# Notebook: a minibinder against a DUF779 domain-containing protein

The target is a DUF779 domain-containing protein from Actinomycetes.

Target sequence: MDPRTLTPRERAVLDALLAAADADGLHTQAGLVRVVEGCPCGCPTIGFTEAAGRRMTVAVDATVTGTHDTLFLYTFDGELGGIEYAAIDERPAEFPAPERLEITVPHTRQ

Starting binder sequence: SNKERRVIPILENFIKLKEEKGFSDEEILELANKLAEKYGFEKVESMEIDDKGEVDVEVKPKQ

Predicted structure:
């Protein structure tokens, strides 16, 4: 496992998701994270830390405009966990540009 | 299992988002099955969505 910095596209997507989340604690972490886990299938999914038995919490959702594909930012007990890409229609090697994302925050108060 | 513990929230979140977008239960199940296969499961074994959009799923492991 070789930690790496985020690519410009990965950084742009993370920043866009965090801007929607309005979560101060997560913004601080965003400058510190490295990619430590990728998807063997070749999809853009990235992990920033191991779950270590912790429960995943979805912090921000996005739909990729014009597709059934989604992605979301998740945390483990308030620690940035990663960005999951749920590939249904497309098989991209990198995240779509932020302009293609319809971003929403999951409502625990829905 | 630990794999289920991680993947079930992913599937539930996906299903909830599609329900909000107005997909039928049949369409959602088809899409969710494709996603479950990506994560190493055979299929979504049960999917329940209540009137408030809360989702409960069970997955079938591969043999």
């Amino acid at each position: 496992m070789d930690p790496r910095t985020l690519t410009p596209r990965e950084r742009a997507v993370l920043d866009a998701l965090l801007a929607a989340a309005d979560a101060d604690g997560l913004h601080t972490q965003a400058g510190l994270v490295r990619v430590v886990e990728g998807c063997p299938c070749g999809c853009p999914t990235i992990g920033f830390t191991e779950a270590a038995g912790r429960r995943m919490t979805v912090a921000v959702d996005a739909t990729v405009t014009g597709t059934h594909d989604t992605l979301f930012l998740y945390t483990f007990d308030g620690e940035l966990g990663g960005i999951e890409y749920a590939a249904i229609d497309e098989r991209p090697a990198e995240f779509p540009a932020p302009e293609r994302l319809e971003i929403t925050v999951p409502h625990t108060r829905q | 299992s630990n794999k289920e513990r991680r993947v079930i929230p992913i599937l539930e979140n996906f299903i909830k988002l599609k329900e909000e977008k107005g997909f039928s239960d049949e369409e959602i199940l088809e899409l969710a099955n494709k996603l479950a296969e990506k994560y190493g499961f055979e299929k979504v074994e049960s999917m329940e969505i209540d009137d408030k959009g809360e989702v409960d799923v069970e997955v079938k492991p591969k043999q």

Every structure and every change in binding described here is computed, not measured in a laboratory.

## Helix 2 beside Glu84 and Arg91

The starting design is the current lead, and the first mutation tried on it is p.Lys38Ile, on binder helix 2. Computed for p.Lys38Ile: essentially unaltered binding to the target. The current lead stays as it is. Lys38 forms a salt bridge with target Glu84 and hydrogen-bonds to the backbone of target Tyr85. Ile38 can do neither, and makes only light contact with target Ala87, Ile88 and Arg91. Losing a salt bridge without a clear penalty suggests that this position is tolerant, perhaps because the new nonpolar contacts make up for the lost polar ones.

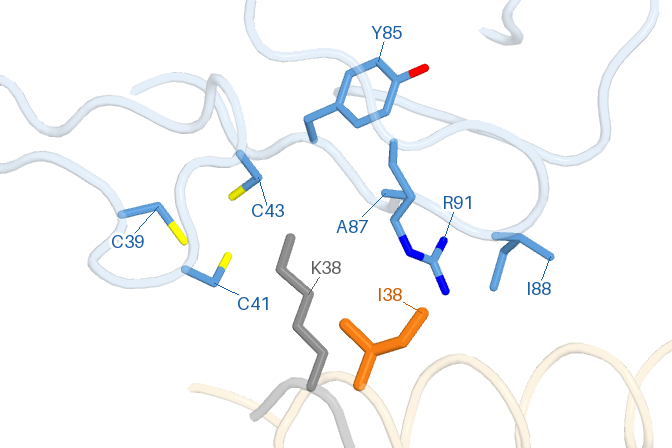
p.Lys38Ile in close-up, with the old side chain in gray, the new one in orange and target residues including Tyr85, Ile88 and Arg91 in blue. Only one of the repeated predictions is pictured each time, with dashes for its possible hydrogen bonds; the text follows the consensus of the predictions, so the two can differ.

## Helix 1 along Val58, Asp61 and Glu102

The next design combines p.Glu20Val and p.Lys21His on helix 1 with p.Lys34Val on helix 2. For the three together, binding is predicted to deteriorate sharply versus the current lead, which is kept. In the lead, Glu20 has no steady partner on the target, Lys21 forms a salt bridge with target Glu102, and Lys34 packs against target Ile88. The model finds no reliable placement for the variant, so its new contacts cannot be read. Histidine is shorter than lysine and mostly uncharged at neutral pH, so a weakened link to Glu102 may contribute, but the three mutations are not separated here.

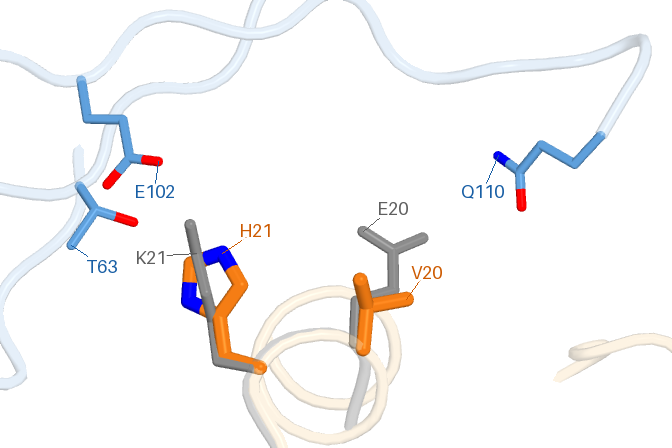
p.Lys21His and p.Glu20Val, with the variant laid onto the earlier design's pose near target Thr63, Glu102 and Gln110.

Another triple follows: p.Ile10Met and p.Asn13Ser on helix 1, with p.Lys34Gln on helix 2. Together they leave the binder a much weaker one by prediction, and the current lead is unchanged. Ile10 packs on target Met56, Phe72 and Glu84. Asn13 packs on target Val58 and hydrogen-bonds to target Asp61, while Lys34 again lies against Ile88. The variant has no dependable docked position. Serine is smaller than asparagine and may reach Asp61 less well, but the loss cannot be assigned to any one of the three.

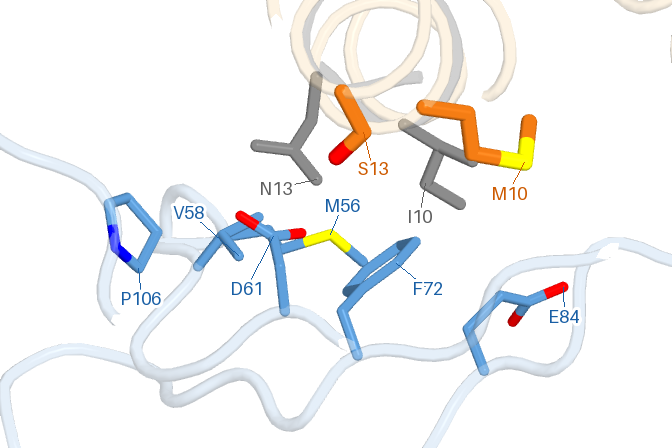
p.Ile10Met and p.Asn13Ser, with the variant laid onto the earlier design's pose near target Met56, Val58, Asp61, Phe72 and Glu84.

Position 13 is then changed alone, with p.Asn13Arg. The likely effect of p.Asn13Arg is that binding gets far weaker, according to the prediction, and the current lead remains in place. Asn13 sits against Val58 and hydrogen-bonds to Asp61. An arginine might look attractive beside an acidic residue, yet the model cannot place this design with confidence. The likeliest reading is size: arginine is much bulkier than asparagine, and opposite charge does not help if the side chain has no room.

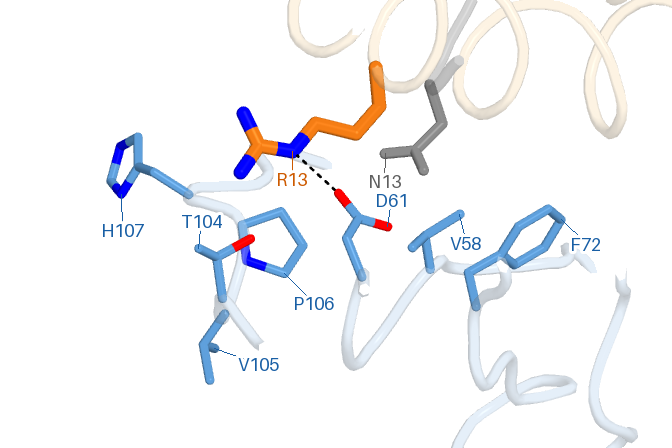
p.Asn13Arg in close-up, with target Val58, Asp61, Phe72 and neighboring residues.

## Around His68

On helix 2, the next mutation is p.Leu31Arg. Computed for p.Leu31Arg: weaker binding to the target, so the current lead is not replaced. Leu31 packs on target His68. No trustworthy pose emerges with Arg31, so its contacts are unknown. A plausible cause is the exchange of a compact, nonpolar side chain for a long, charged one.

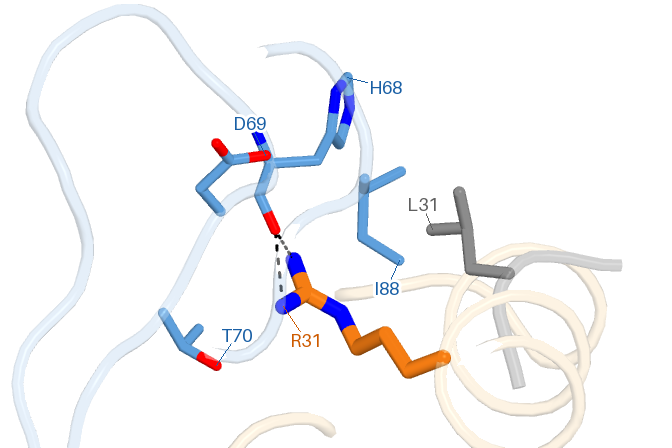
p.Leu31Arg in close-up, with target His68, Asp69, Thr70 and Ile88.

Across the same histidine, on helix 1, comes p.Lys18Pro. With p.Lys18Pro, binding is predicted to deteriorate heavily versus the current lead, which carries on unchanged. Lys18 hydrogen-bonds to the backbone of His68 and also packs on its side chain. Proline has no side-chain group to make that hydrogen bond, and it tends to disrupt a helix when placed within one. Either effect could explain why the model loses a clear binding position.

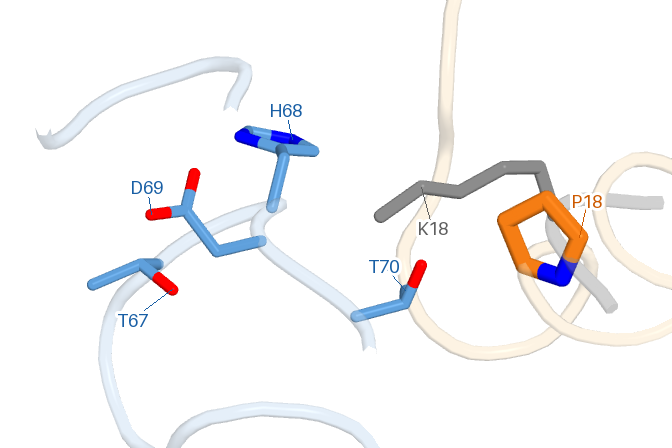
p.Lys18Pro in close-up, with target Thr67, His68, Asp69 and Thr70.

The next design spreads its mutations more widely: p.Arg6Ile on helix 1, p.Phe23Val in the loop between the helices, and p.Lys38Trp on helix 2. The trio leaves the binder a far weaker one in the prediction, and the current lead stands. Arg6 hydrogen-bonds to target Tyr74, Phe23 packs on His68, and Lys38 holds Glu84 and the Tyr85 backbone. The variant yields no convincing pose. Isoleucine cannot replace the hydrogen bond of Arg6, and valine offers less surface than phenylalanine. Since p.Lys38Ile is roughly neutral, losing the polar contacts of Lys38 is not enough by itself to explain the drop, though tryptophan's bulk could still matter.

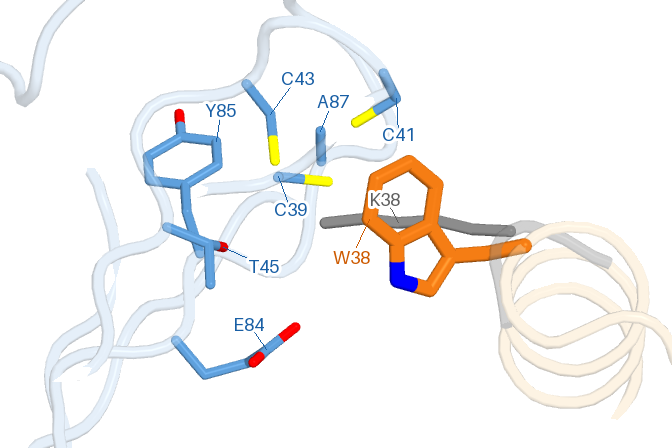
p.Lys38Trp, with the variant laid onto the earlier design's pose near target Thr45, Glu84, Tyr85 and Ala87.

## Helix 2 at Glu84 and Tyr85

One residue further along helix 2, the mutation is p.Tyr39Lys. The likely effect of p.Tyr39Lys is that binding gets stronger, by prediction, and this design becomes the current lead. Tyr39 packs on Glu84 and hydrogen-bonds to it. Lys39 forms a salt bridge with Glu84 and hydrogen-bonds to target Thr45 and the Tyr85 backbone. Neighboring Lys38 gives up its own bond to the Tyr85 backbone and bonds to the Ile88 backbone instead, which brings it close to the like charge of target Arg91. The gain probably reflects lysine's positive charge facing an acidic residue.

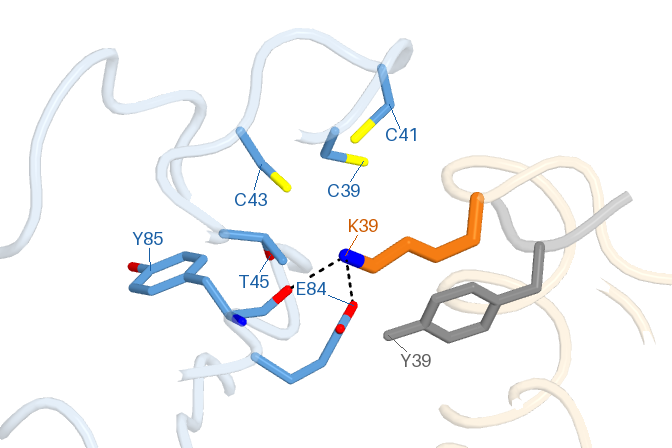
p.Tyr39Lys in close-up, with target Cys43, Thr45, Glu84 and Tyr85.

## The Thr70, Ala86 and Ile88 patch

With Lys39 in place, p.Phe14Ser is tried on helix 1. Computed for p.Phe14Ser: far weaker binding to the target, so the current lead keeps Phe14. That phenylalanine packs on target Thr70, Ala86 and Ile88. Serine is small and polar, and probably leaves much of this nonpolar patch uncovered. The model no longer gives a secure pose.

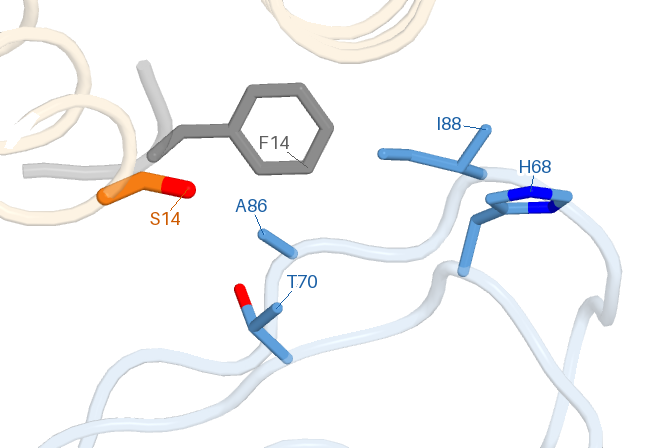
p.Phe14Ser in close-up, with target His68, Thr70, Ala86 and Ile88.

The same p.Phe14Ser now returns with two companions, p.Leu17Gln on helix 1 and p.Lys38Asn on helix 2. For this set, binding is predicted to improve over the current lead, and all three mutations are carried forward. Ser14 only grazes Ile88. Leu17, which packs on Asp61 and Thr70, gives way to Gln17, which hydrogen-bonds to Asp61 and target Thr63. Asn38 bonds to the Ala87 backbone and packs on Arg91, removing the like charge that Lys38 placed there. Elsewhere, Lys21 gains a hydrogen bond to Thr63 and Leu31 adds packing on Ile88. Since p.Phe14Ser alone is strongly unfavorable, the companions appear to compensate for it, but which of them matters more is not resolved.

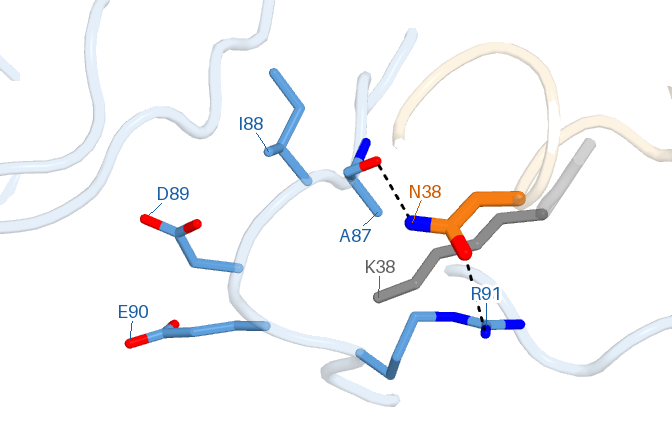
p.Lys38Asn in close-up, with target Ala87, Ile88, Asp89, Glu90 and Arg91.

## Helix 1 and the loop, from Asp61 to His68

Position 13 is revisited with p.Asn13His. This mutation leaves the binder a weaker one by prediction, and the current lead retains Asn13. His13 keeps the packing on Val58 and Phe72 and the hydrogen bond to Asp61, and it even packs on Asp61 as well. The contacts therefore don't explain the loss. Histidine's larger ring may fit less comfortably, in line with the result for arginine.

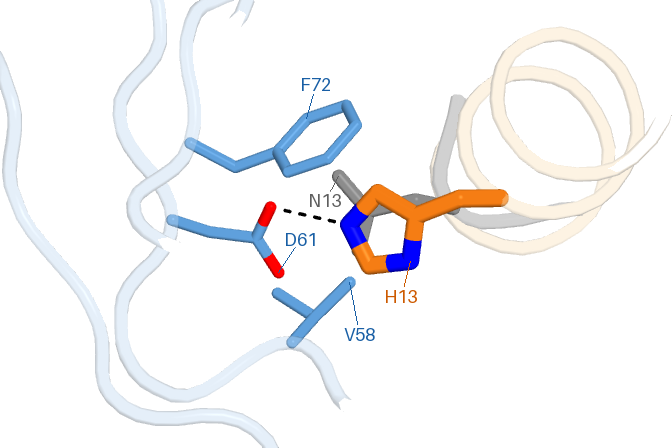
p.Asn13His in close-up, with target Val58, Asp61 and Phe72.

Also on helix 1 is p.Lys16Arg. The likely effect of p.Lys16Arg is that binding gets neither clearly stronger nor weaker, as modelled, and the current lead is kept. Neither side chain has a steady contact with the target, and both carry a positive charge, so little change is unsurprising.

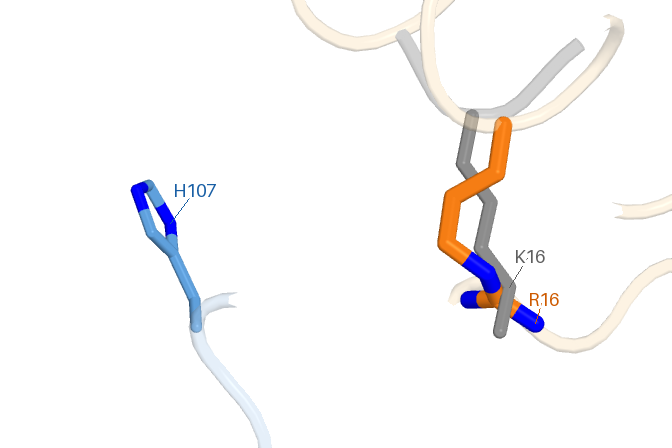
p.Lys16Arg in close-up, with target His107.

Two positions along, the mutation is p.Lys18Arg. Computed for p.Lys18Arg: weaker binding to the target, and the current lead holds on to Lys18. Arg18 preserves the hydrogen bond to the His68 backbone but no longer packs on that residue. Gln17 also loses its bond to Asp61, and Phe23 its packing on His68. Keeping the charge is evidently not sufficient; the larger arginine may disturb its neighbors.

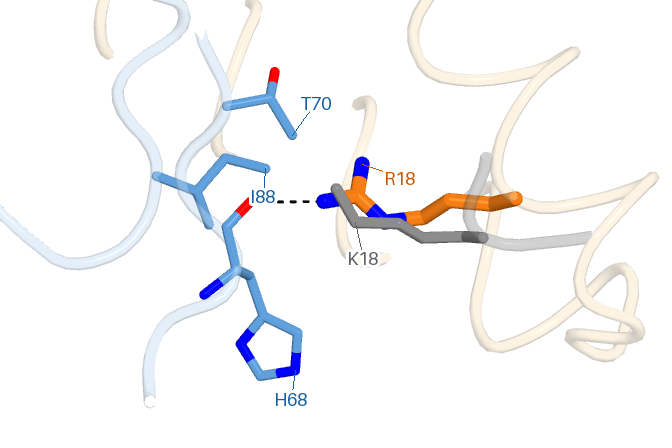
p.Lys18Arg in close-up, with target His68, Thr70 and Ile88.

Helix 1 next receives p.Lys21Phe. Here binding is predicted to deteriorate severely versus the current lead, which is retained. Lys21 now hydrogen-bonds to Thr63. Phenylalanine has neither the charge nor a side-chain group able to make that bond, a likely reason for the loss. Once more the model offers no firm pose.

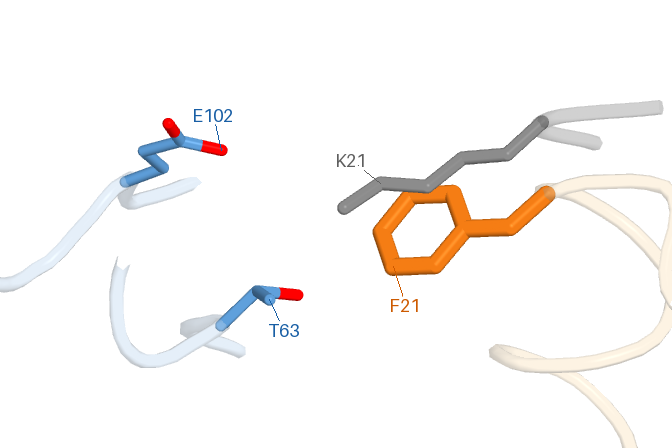
p.Lys21Phe in close-up, with target Thr63 and Glu102.

In the loop, the mutation is p.Phe23Tyr. It leaves the binder about equally good in the prediction, so the current lead keeps Phe23. Tyr23 still packs on His68 and adds a hydrogen bond to it. The shared aromatic ring probably does most of the work, with the extra polar contact giving no clear benefit.

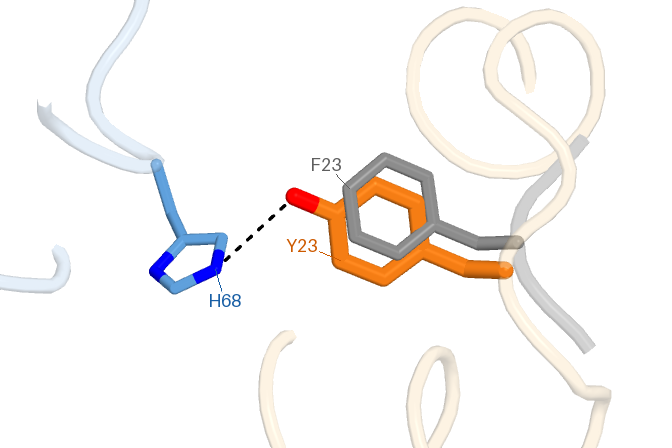
p.Phe23Tyr in close-up, with target His68.

## Helix 1 near Met56

Near the start of helix 1, the mutation is p.Pro9Val. The likely effect of p.Pro9Val is that binding gets stronger, again by prediction, and the mutation is carried forward. Pro9 packs on Met56, whereas Val9 makes only slight contact with Met56 and Val58. The direct contacts don't account for the improvement. One possibility is that valine suits the helix better than proline does.

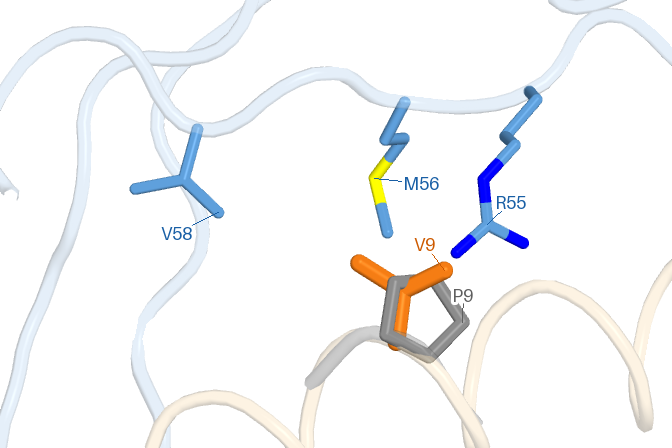
p.Pro9Val in close-up, with target Arg55, Met56 and Val58.

## The assembled interface

The best design overall combines p.Pro9Val, p.Phe14Ser, p.Leu17Gln, p.Lys38Asn and p.Tyr39Lys. It is predicted to bind far better than the starting design, with a confidently modelled interface.

Final binder sequence: SNKERRVIVILENSIKQKEEKGFSDEEILELANKLAENKGFEKVESMEIDDKGEVDVEVKPKQ

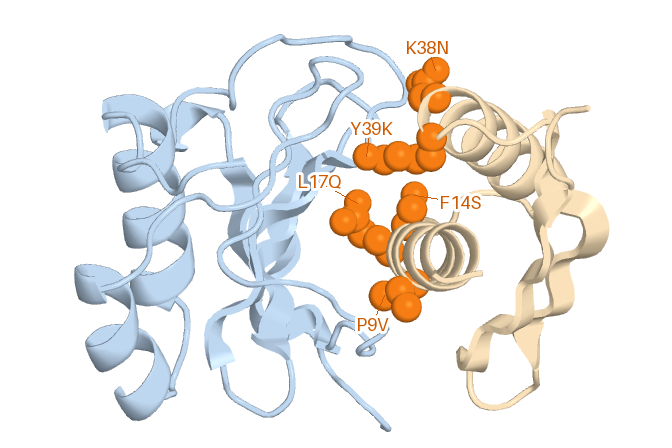
The whole final complex, with the target in pale blue, the binder in pale orange and the side chains that differ from the start as orange spheres.

## What this target wants from a binder

The predictions favor a positive charge opposite Glu84, supplied by Lys39 and, in the final model, Arg6. Along Asp61 and Thr63 they favor modest polar side chains: Asn13, where both larger replacements lose, and Gln17, which is tested only alongside other mutations. Lys21 looks important too, since phenylalanine is strongly unfavorable there, while histidine fails only as part of a group.

Around His68, the predictions favor Lys18 over arginine or proline, a nonpolar Leu31 rather than arginine, and an aromatic residue at position 23, where phenylalanine and tyrosine do equally well. Ile10 and Leu35 supply nonpolar packing on Phe72, Ala86 and Ile88, although Ile10 is changed only within a group and Leu35 never is.

Position 38 is adaptable: isoleucine is neutral, and asparagine belongs to a favorable set. Position 14 depends on context, because serine is harmful alone yet acceptable with Gln17 and Asn38. Valine is favored over proline at position 9, for reasons the contacts leave open. Lys16 and Arg16 are interchangeable, and the role of Lys34 remains unsettled.

The main things to avoid are proline within helix 1, bulk at position 13, charge at position 31, and the loss of lysine at position 21.